An arginine sits beside a glycine in a surface loop of this target, a cupin domain-containing protein from Rhodococcus. The binder is an antibody Fv. Every structure here is computed, and each outcome reflects how a structure prediction model rates that variant's interface, with nothing measured.

Target: MAWSTDPAQPVSVTGDDPAPGVPSLLPAVGETRLIILTLPPDSTMAEPTFDGPGYVAEQLAHSPGLAETFEPNGMHRTPTIDYTLVLDGDVTLELDNEVTTDLHPGDLVVQNATRHAWRNRSGRTVTLAAILIGTKQEN

Starting design: VH: EVKLLESGGGLVQPGGSLKLSCAASGFTIRIYRMNWVRQAPGKGLEWIGEILPFTDTTNYTPSLKDKFIISRDNAKNTLYLQMIKVRSEDTALYYCVRGDPGDDSFPSWGQGTLVTVSA VL: QAVVTQESALTTSPGETVTLTCRSSTGAVTTGHYANWVQEKPDHLFTGLIGGTSNRIPGVPARFSGSLIGDKAALTITGAQTEDEAIYFCALLYGDLWVFGGGTKLTVL

Computed backbone of the complex, before any changes:
Amino acid sequence: MAWSTDPAQPVSVTGDDPAPGVPSLLPAVGETRLIILTLPPDSTMAEPTFDGPGYVAEQLAHSPGLAETFEPNGMHRTPTIDYTLVLDGDVTLELDNEVTTDLHPGDLVVQNATRHAWRNRSGRTVTLAAILIGTKQEN
Amino acid sequence: EVKLLESGGGLVQPGGSLKLSCAASGFTIRIYRMNWVRQAPGKGLEWIGEILPFTDTTNYTPSLKDKFIISRDNAKNTLYLQMIKVRSEDTALYYCVRGDPGDDSFPSWGQGTLVTVSA
Amino acid sequence: QAVVTQESALTTSPGETVTLTCRSSTGAVTTGHYANWVQEKPDHLFTGLIGGTSNRIPGVPARFSGSLIGDKAALTITGAQTEDEAIYFCALLYGDLWVFGGGTKLTVL
Repeated sequence: MAWSTDPAQPVSVTGDDPAPGVPSLLPAVGETRLIILTLPPDSTMAEPTFDGPGYVAEQLAHSPGLAETFEPNGMHRTPTIDYTLVLDGDVTLELDNEVTTDLHPGDLVVQNATRHAWRNRSGRTVTLAAILIGTKQEN
Repeated sequence: EVKLLESGGGLVQPGGSLKLSCAASGFTIRIYRMNWVRQAPGKGLEWIGEILPFTDTTNYTPSLKDKFIISRDNAKNTLYLQMIKVRSEDTALYYCVRGDPGDDSFPSWGQGTLVTVSA
Repeated sequence: QAVVTQESALTTSPGETVTLTCRSSTGAVTTGHYANWVQEKPDHLFTGLIGGTSNRIPGVPARFSGSLIGDKAALTITGAQTEDEAIYFCALLYGDLWVFGGGTKLTVL
């Protein structure tokens, strides 16, 4: 997580880095999170030597609150508005009903609490920036 | 103009350590994929690894993973290669290489720094 | 680990078209291998030519083109010039692992 704001305080420009004090990557209502994500190739996670349990443990340690929202198939949904920018590499966004879209560096996606997965069908690690804005729970 | 200048090579004993530097100018190292590549005498090129833009995430050739540590100092615009417990087969020219995010290319190379590991 | 194989040497003449190839031990080379071509001139002067199979790096002369031919990646020099005498390396990507070929020495006589 690179940056965060607290809706209970006036938003201001300071020199202090708020990220070390934040316990969860999932923002509360009115909070924001700026997250830099790396996604290894899907093929890397399919290899027989891949340490699946070690990968899950690392995700829980480095992405608290957010990592817990993931289904076993990689789909997830959060009560957030997400602005996701592709910084490096090519990535595929998967929505419900196997609807997919391919994204390239410089592409931006806005998601309103949609169930989705990020798929890396390329041969290399992809880097994304995501801004999560906490929303009220919806039906 | 993009320039990459490697330094820190030299003679080192087997089992020793060495830290190579690559001073970058003409671009901001933080926003590019940066690579180390080596060429042993009479041999071809070997990709050592990379550090990704915006993060400290690194990828390595599997056989080299525990021998080398890639890092960067964004404030100094400098890439590093820490070599650990060197062996004679690590004798090579070491190149700093900028990668471009849009086309997965190796457009810009330094002139290399020579590491010699005496047997 | 995959092995990337190139011709060890090729000879051509000025004005001729020459094609260098790059083969993967794992099977056919695809666009997912992001084939790269790099030129080495004397005193270890390296310059990128092609990335992502066919994307010419800015400033590279138009006579250089990259493609897939059959099951291999290829670098074609259309109208070779004497200054194209160099060693040419290809690289293929395998899941965050770049593997270089052994290089092709091109002689232009």

Antibody positions are numbered sequentially along each chain and prefixed H: or L:, while target residues, such as that arginine, R124, carry no prefix. Each round modifies the incumbent, the best design so far. The model cannot place the starting design on the target with confidence.

## Round 1: CDR-H2 and CDR-L3

What follows from F to R at position H:54, G to I at position L:95 and D to N at position L:96? Predicted binding is reduced. Neither version has a dependable placement, so contacts cannot explain the result. The starting design remains the incumbent.

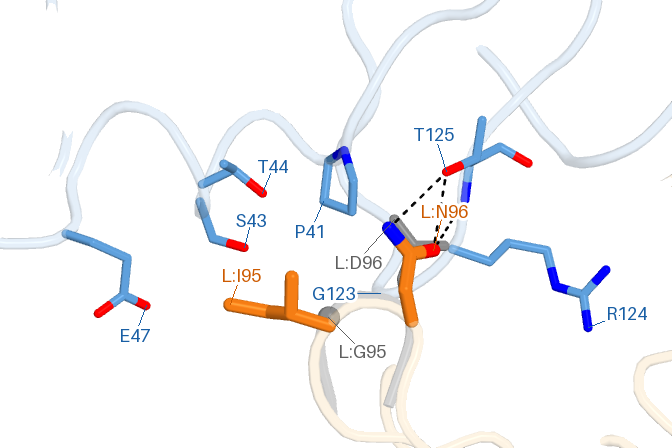
G to I at L:95 and D to N at L:96 near S43, G123 and R124, with old side chains gray, new ones orange and target residues blue. In every panel, a dashed line is a polar contact in that particular model; some don't hold up in repeat predictions, and the text doesn't count them.

## Round 2: Lysine in CDR-L3

How does Y to K at position L:94 fare? The variant is more likely to bind, by the model, and becomes the incumbent. The Fv now has a credible placement, but the lysine only grazes G123, too little to explain the gain.

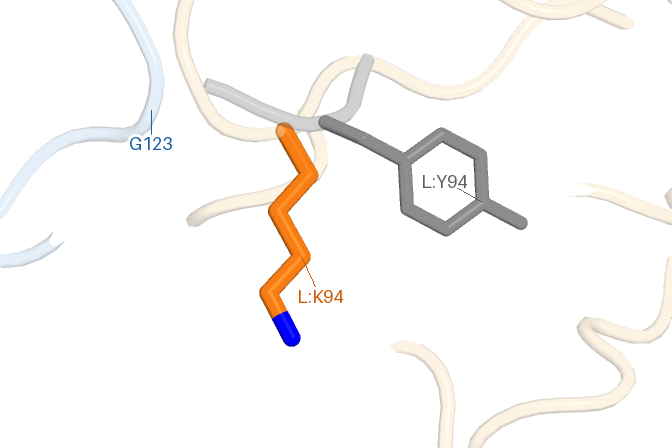
Y to K at L:94, with G123.

## Round 3: Asparagine in CDR-L3

What does G to N at position L:95 do? Predicted affinity rises, and the substitution is kept. Glycine offered only a backbone hydrogen bond to G123. Asparagine retains it, rests against S43 and hydrogen-bonds to S43 and E47. Its amide can both donate and accept hydrogen bonds, which probably suits this polar patch.

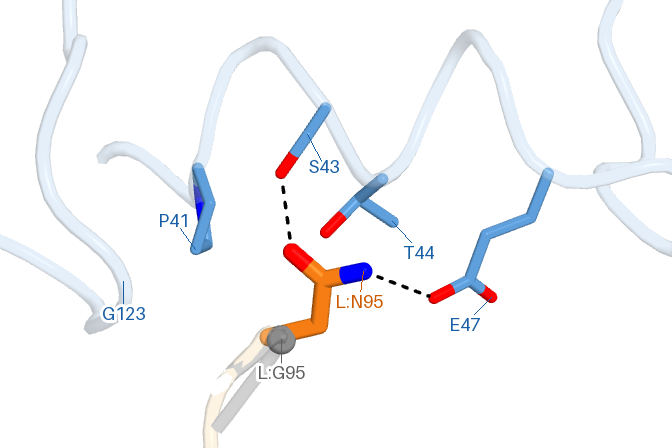
G to N at L:95, with S43, T44, E47 and G123.

## Round 4: Both CDR3 loops

What about D to A at position H:104 with L to V at position L:93? The pair is computed to be favorable and is carried forward. Alanine gives up the aspartate's salt bridge to R124, while H:G102 and H:S105 gain hydrogen bonds to that arginine. Valine touches G123 and R124 as leucine did. This round cannot divide the credit, but the salt bridge appears dispensable.

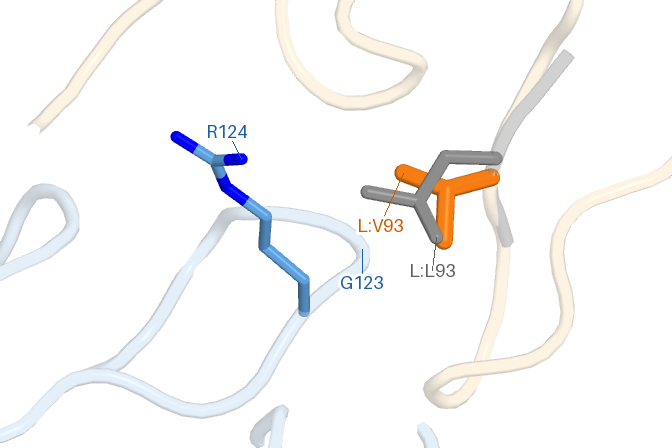
L to V at L:93, with G123 and R124.

## Round 5: Tyrosine in CDR-L3

How does the design take D to Y at position L:96? The substitution is expected to hurt and is dropped. Aspartate fits against P41, R124 and T125, hydrogen-bonding to both the side chain and backbone of T125. Tyrosine keeps only the backbone bond to G123, suggesting that its ring cannot fill a short, polar residue's place.

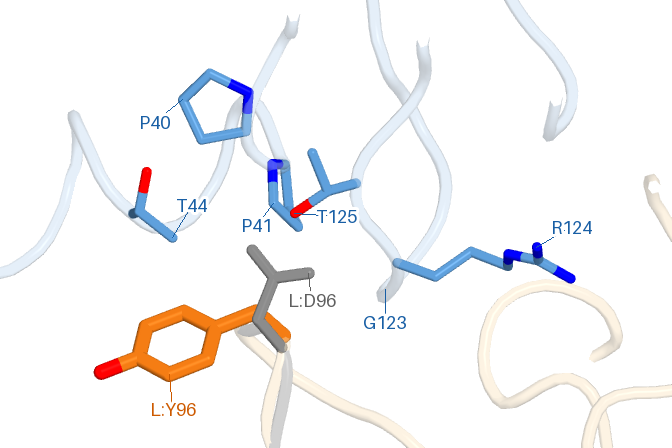
D to Y at L:96, with P41, G123, R124 and T125.

## Round 6: A stretch of CDR-L3

What if V to L at position L:93, K to Y at position L:94 and N to G at position L:95 come together? Predicted affinity falls sharply, and the incumbent stands. Leucine keeps valine's contacts and tyrosine has no steady partner, but glycine forfeits the hydrogen bonds to S43, T44 and E47. L:G32 also loses its backbone bond to G123. The missing asparagine is a likely contributor, though it is not isolated here.

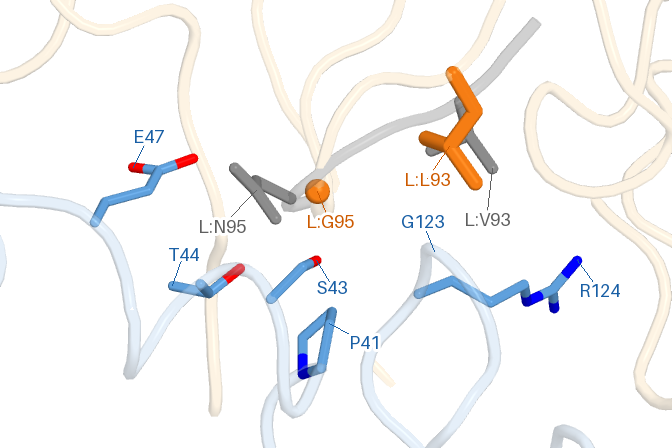
N to G at L:95 and V to L at L:93, with S43, T44, E47, G123 and R124.

## Round 7: CDR-L1 and CDR-L3

Where do Y to E at position L:34 and N to L at position L:95 lead? Predicted binding is essentially unchanged, so neither is adopted. Glutamate trades tyrosine's hydrogen bond to D90 for one to S122 and a salt bridge with R124. Leucine lies against S43, T44 and E47 without asparagine's side-chain hydrogen bonds. Covering that patch may be enough, or a gain at one position may mask a loss at the other.

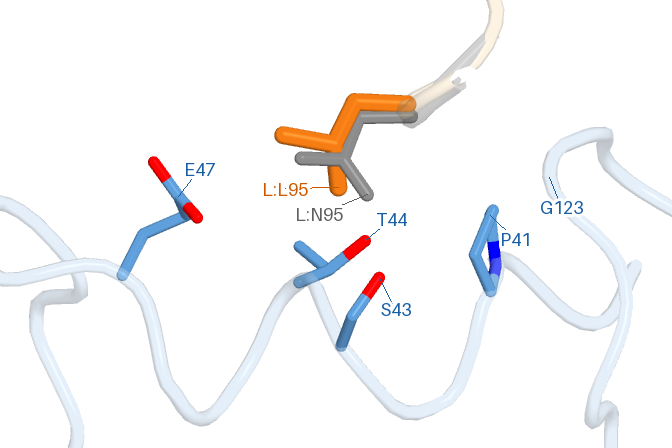
N to L at L:95, with S43, T44 and E47.

## Round 8: Neighbors in CDR-L3

What comes of V to L at position L:93 and K to Y at position L:94 on their own? The variant is less likely to bind, by the model, and is set aside. Their own contacts hardly change, but the bonds from L:G32 to G123 and H:S105 to R124 disappear. The setback is smaller than in round 6, which supports a real contribution from L:N95.

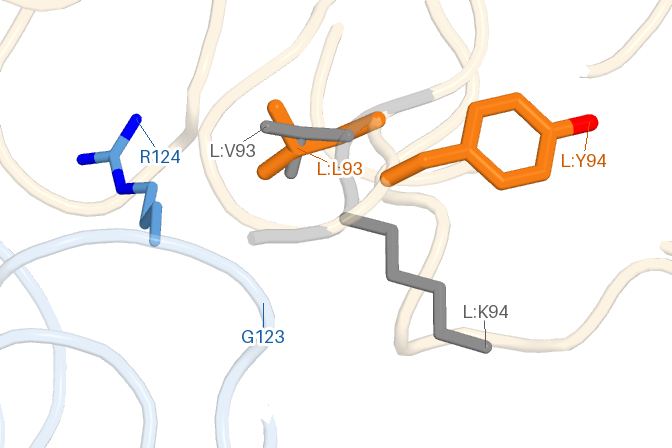
V to L at L:93 and K to Y at L:94, with G123 and R124.

## Round 9: A charge in CDR-H3

Does D to N at position H:100 matter? Predicted binding stays about level, and aspartate remains. It only brushes D88, and asparagine only brushes R124, so the charge seems to count for little.

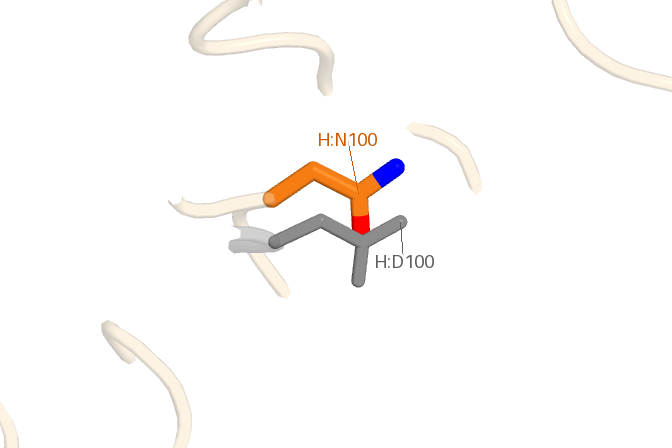
D to N at H:100, with no target residue close enough to draw.

## Round 10: Glutamine in CDR-H3

What is the effect of G to Q at position H:102? It is computed to be roughly neutral and is not kept. Glutamine reaches P105 but loses glycine's backbone hydrogen bond to R124, which H:P101 takes up. The loop apparently has several comparable ways to hold the arginine.

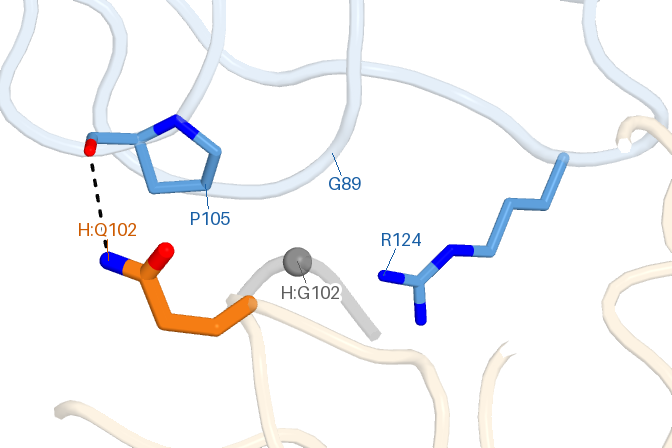
G to Q at H:102, with G89, P105 and R124.

## Round 11: Histidine and serine

How do P to H at position H:101 and V to S at position L:93 perform? Together they are computed to be unfavorable, and both are discarded. Where proline made only glancing contacts, histidine hydrogen-bonds to D88 and the G89 backbone and touches P105. Serine swaps valine's packing for a hydrogen bond to the G123 backbone. The new bonds may not repay the loss of proline's rigidity or valine's nonpolar surface.

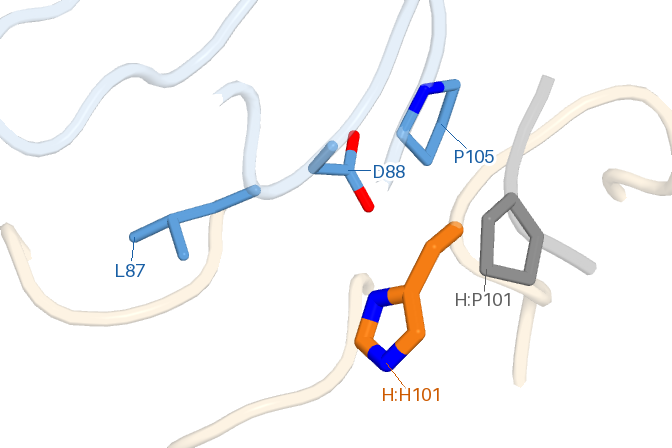
P to H at H:101, with L87, D88 and P105.

## Round 12: CDR-H1, CDR-H3 and CDR-L1

What happens with I to F at position H:29, G to Q at position H:102 and G to Y at position L:32? Predicted binding is improved, and all three enter the incumbent. Tyrosine keeps glycine's backbone bond to G123 and adds contact with R121 and S122. Glutamine again exchanges a bond to R124 for contact with P105, and H:29 has no steady target contact before or after. Since glutamine alone was neutral, the tyrosine's broad ring is the likeliest cause, though an indirect effect of phenylalanine is possible.

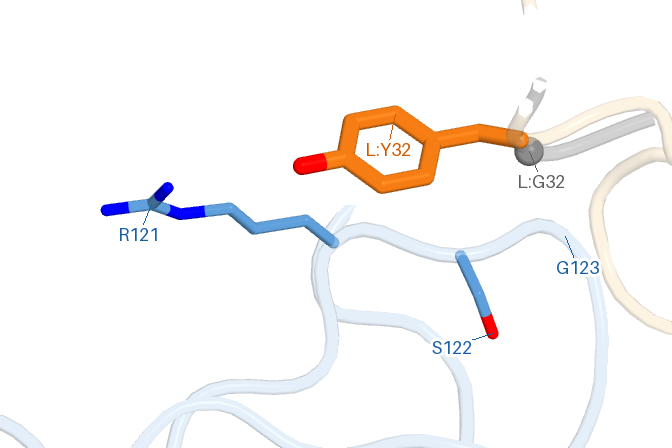
G to Y at L:32, with R121, S122 and G123.

## Round 13: Glycines in CDR-H3

What do Q to G at position H:102 and A to G at position H:104 bring? Predicted affinity barely moves, and the incumbent is retained. Glutamine's contact with P105 and alanine's with R124, which it has by now acquired, fade to light touches. Neither side chain seems essential.

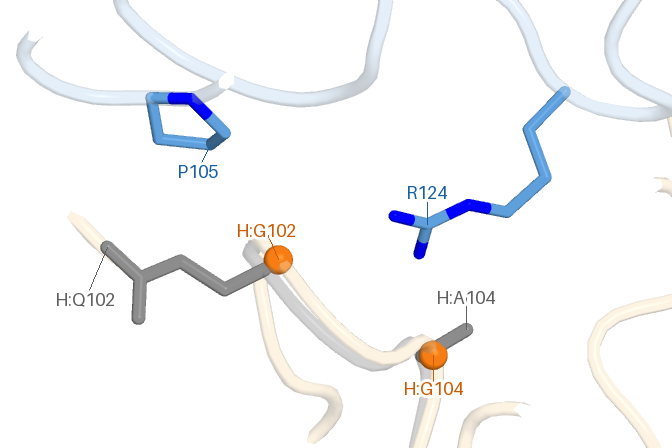
Q to G at H:102 and A to G at H:104, with P105 and R124.

## Round 14: The CDR-L1 tyrosines

What results from Y to L at position L:32 and Y to F at position L:34? The combination is expected to hurt and is not adopted. Leucine still meets R121 but no longer S122. Phenylalanine stays against R124 but loses S122 and the hydrogen bond to D90. Either substitution could be responsible.

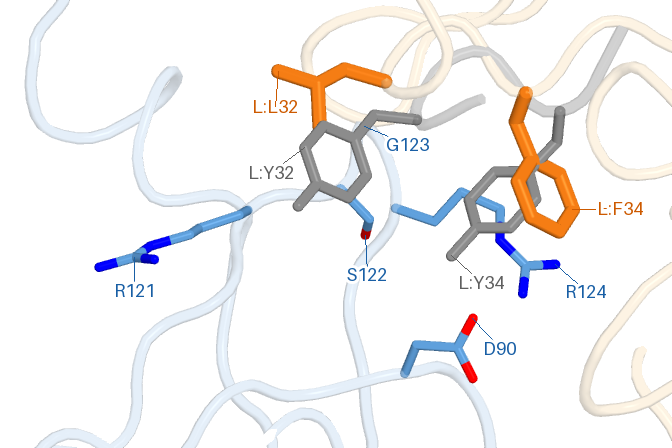
Y to L at L:32 and Y to F at L:34, with D90, R121, S122 and R124.

## Round 15: Leucine in CDR-L3

How does V to L at position L:93 do alone? Predicted affinity falls, so valine stays. Leucine touches R124 as well as G123, whereas valine now touches only G123, so the contacts do not account for the loss. The shorter, beta-branched valine may better support the loop's shape, and it plausibly contributed in round 4.

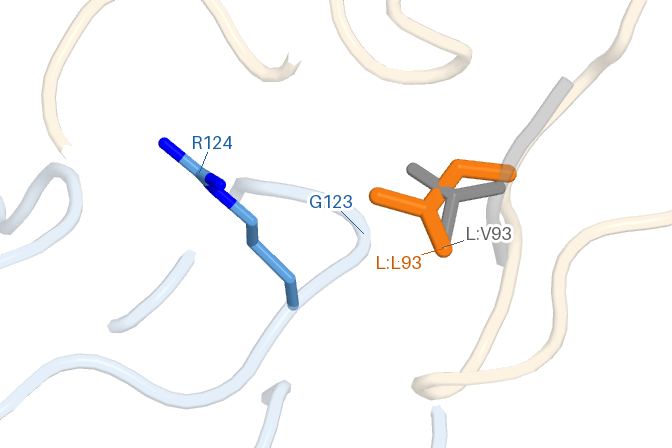
V to L at L:93, with G123 and R124.

## Round 16: Tyrosine in CDR-H1

What does the model make of R to Y at position H:33? Predicted binding is reduced, and arginine is retained. Tyrosine still lies against D88 and R124, but the salt bridge to D88 and the hydrogen bond to the T125 backbone are gone, as are backbone bonds from CDR-H3 to G89 and R124. Arginine's polar interactions seem to outweigh any repulsion from nearby R124.

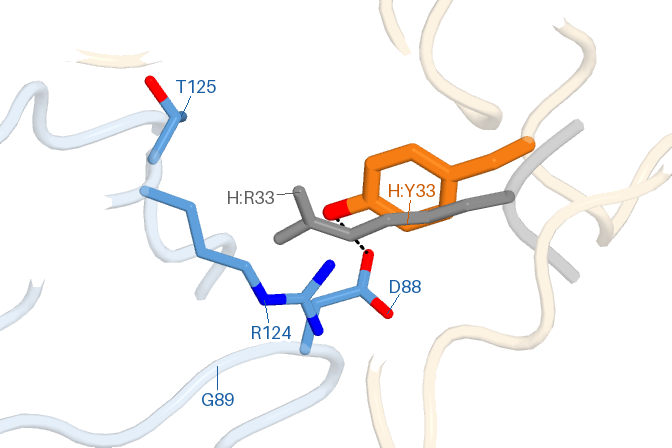
R to Y at H:33, with D88, R124 and T125.

## Round 17: A hydroxyl in CDR-L1

What about Y to F at position L:34 by itself? This variant is less likely to bind, by the model, and the incumbent holds. Removing just the hydroxyl costs the D90 hydrogen bond and the S122 contact, and could be enough to explain round 14. With glutamate tolerated in the round 7 pair, the position appears to favor a polar tip.

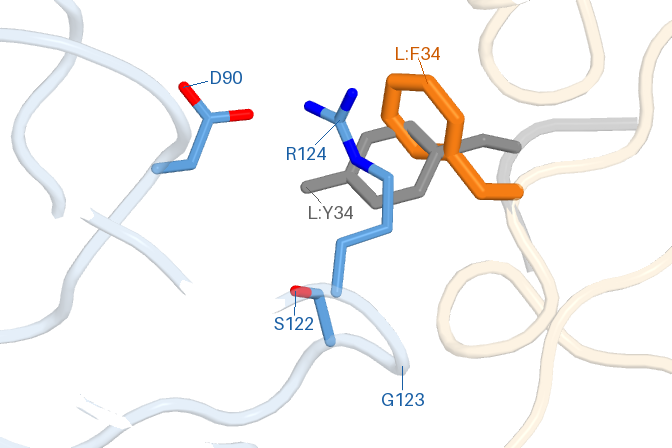
Y to F at L:34, with D90, S122 and R124.

## What the target wants

The best design comes from round 12. It has a confidently modelled interface and is far more likely to bind than the start, by the model. It carries H:F29, H:Q102, H:A104, L:Y32, L:V93, L:K94 and L:N95.

Final design: VH: EVKLLESGGGLVQPGGSLKLSCAASGFTFRIYRMNWVRQAPGKGLEWIGEILPFTDTTNYTPSLKDKFIISRDNAKNTLYLQMIKVRSEDTALYYCVRGDPQDASFPSWGQGTLVTVSA VL: QAVVTQESALTTSPGETVTLTCRSSTGAVTTYHYANWVQEKPDHLFTGLIGGTSNRIPGVPARFSGSLIGDKAALTITGAQTEDEAIYFCALVKNDLWVFGGGTKLTVL

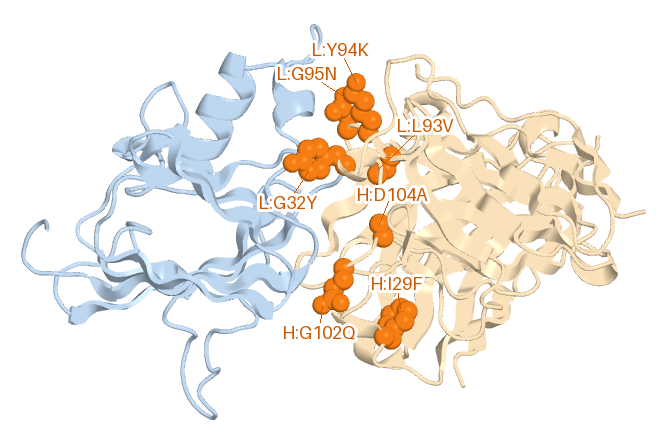
The whole final complex, with the target pale blue, the binder pale orange and side chains that differ from the start as orange spheres.

The predictions favor a binder that surrounds the loop from R121 to T125, with L:32, L:95 and L:96 bonding to the G123 backbone and CDR-H3 backbone groups holding R124. They favor a short, polar aspartate at L:96 for T125, arginine at H:33 for D88, and a hydrogen-bonding tip at L:34, where tyrosine reaches D90. L:95 does best with a side chain covering S43, T44 and E47, with asparagine the best supported. Compact valine suits L:93, lysine is preferred to tyrosine at L:94, and tyrosine probably helps at L:32. CDR-H2 adds contacts with T38, L87, D88, T125 and T127, though its preferences remain largely untested.

The side chains at H:100, H:102 and H:104 look forgiving. The predictions argue against tyrosine at L:96 or H:33, phenylalanine at L:34, leucine at L:93 and glycine at L:95, and against assuming that an extra hydrogen bond or salt bridge makes a better design.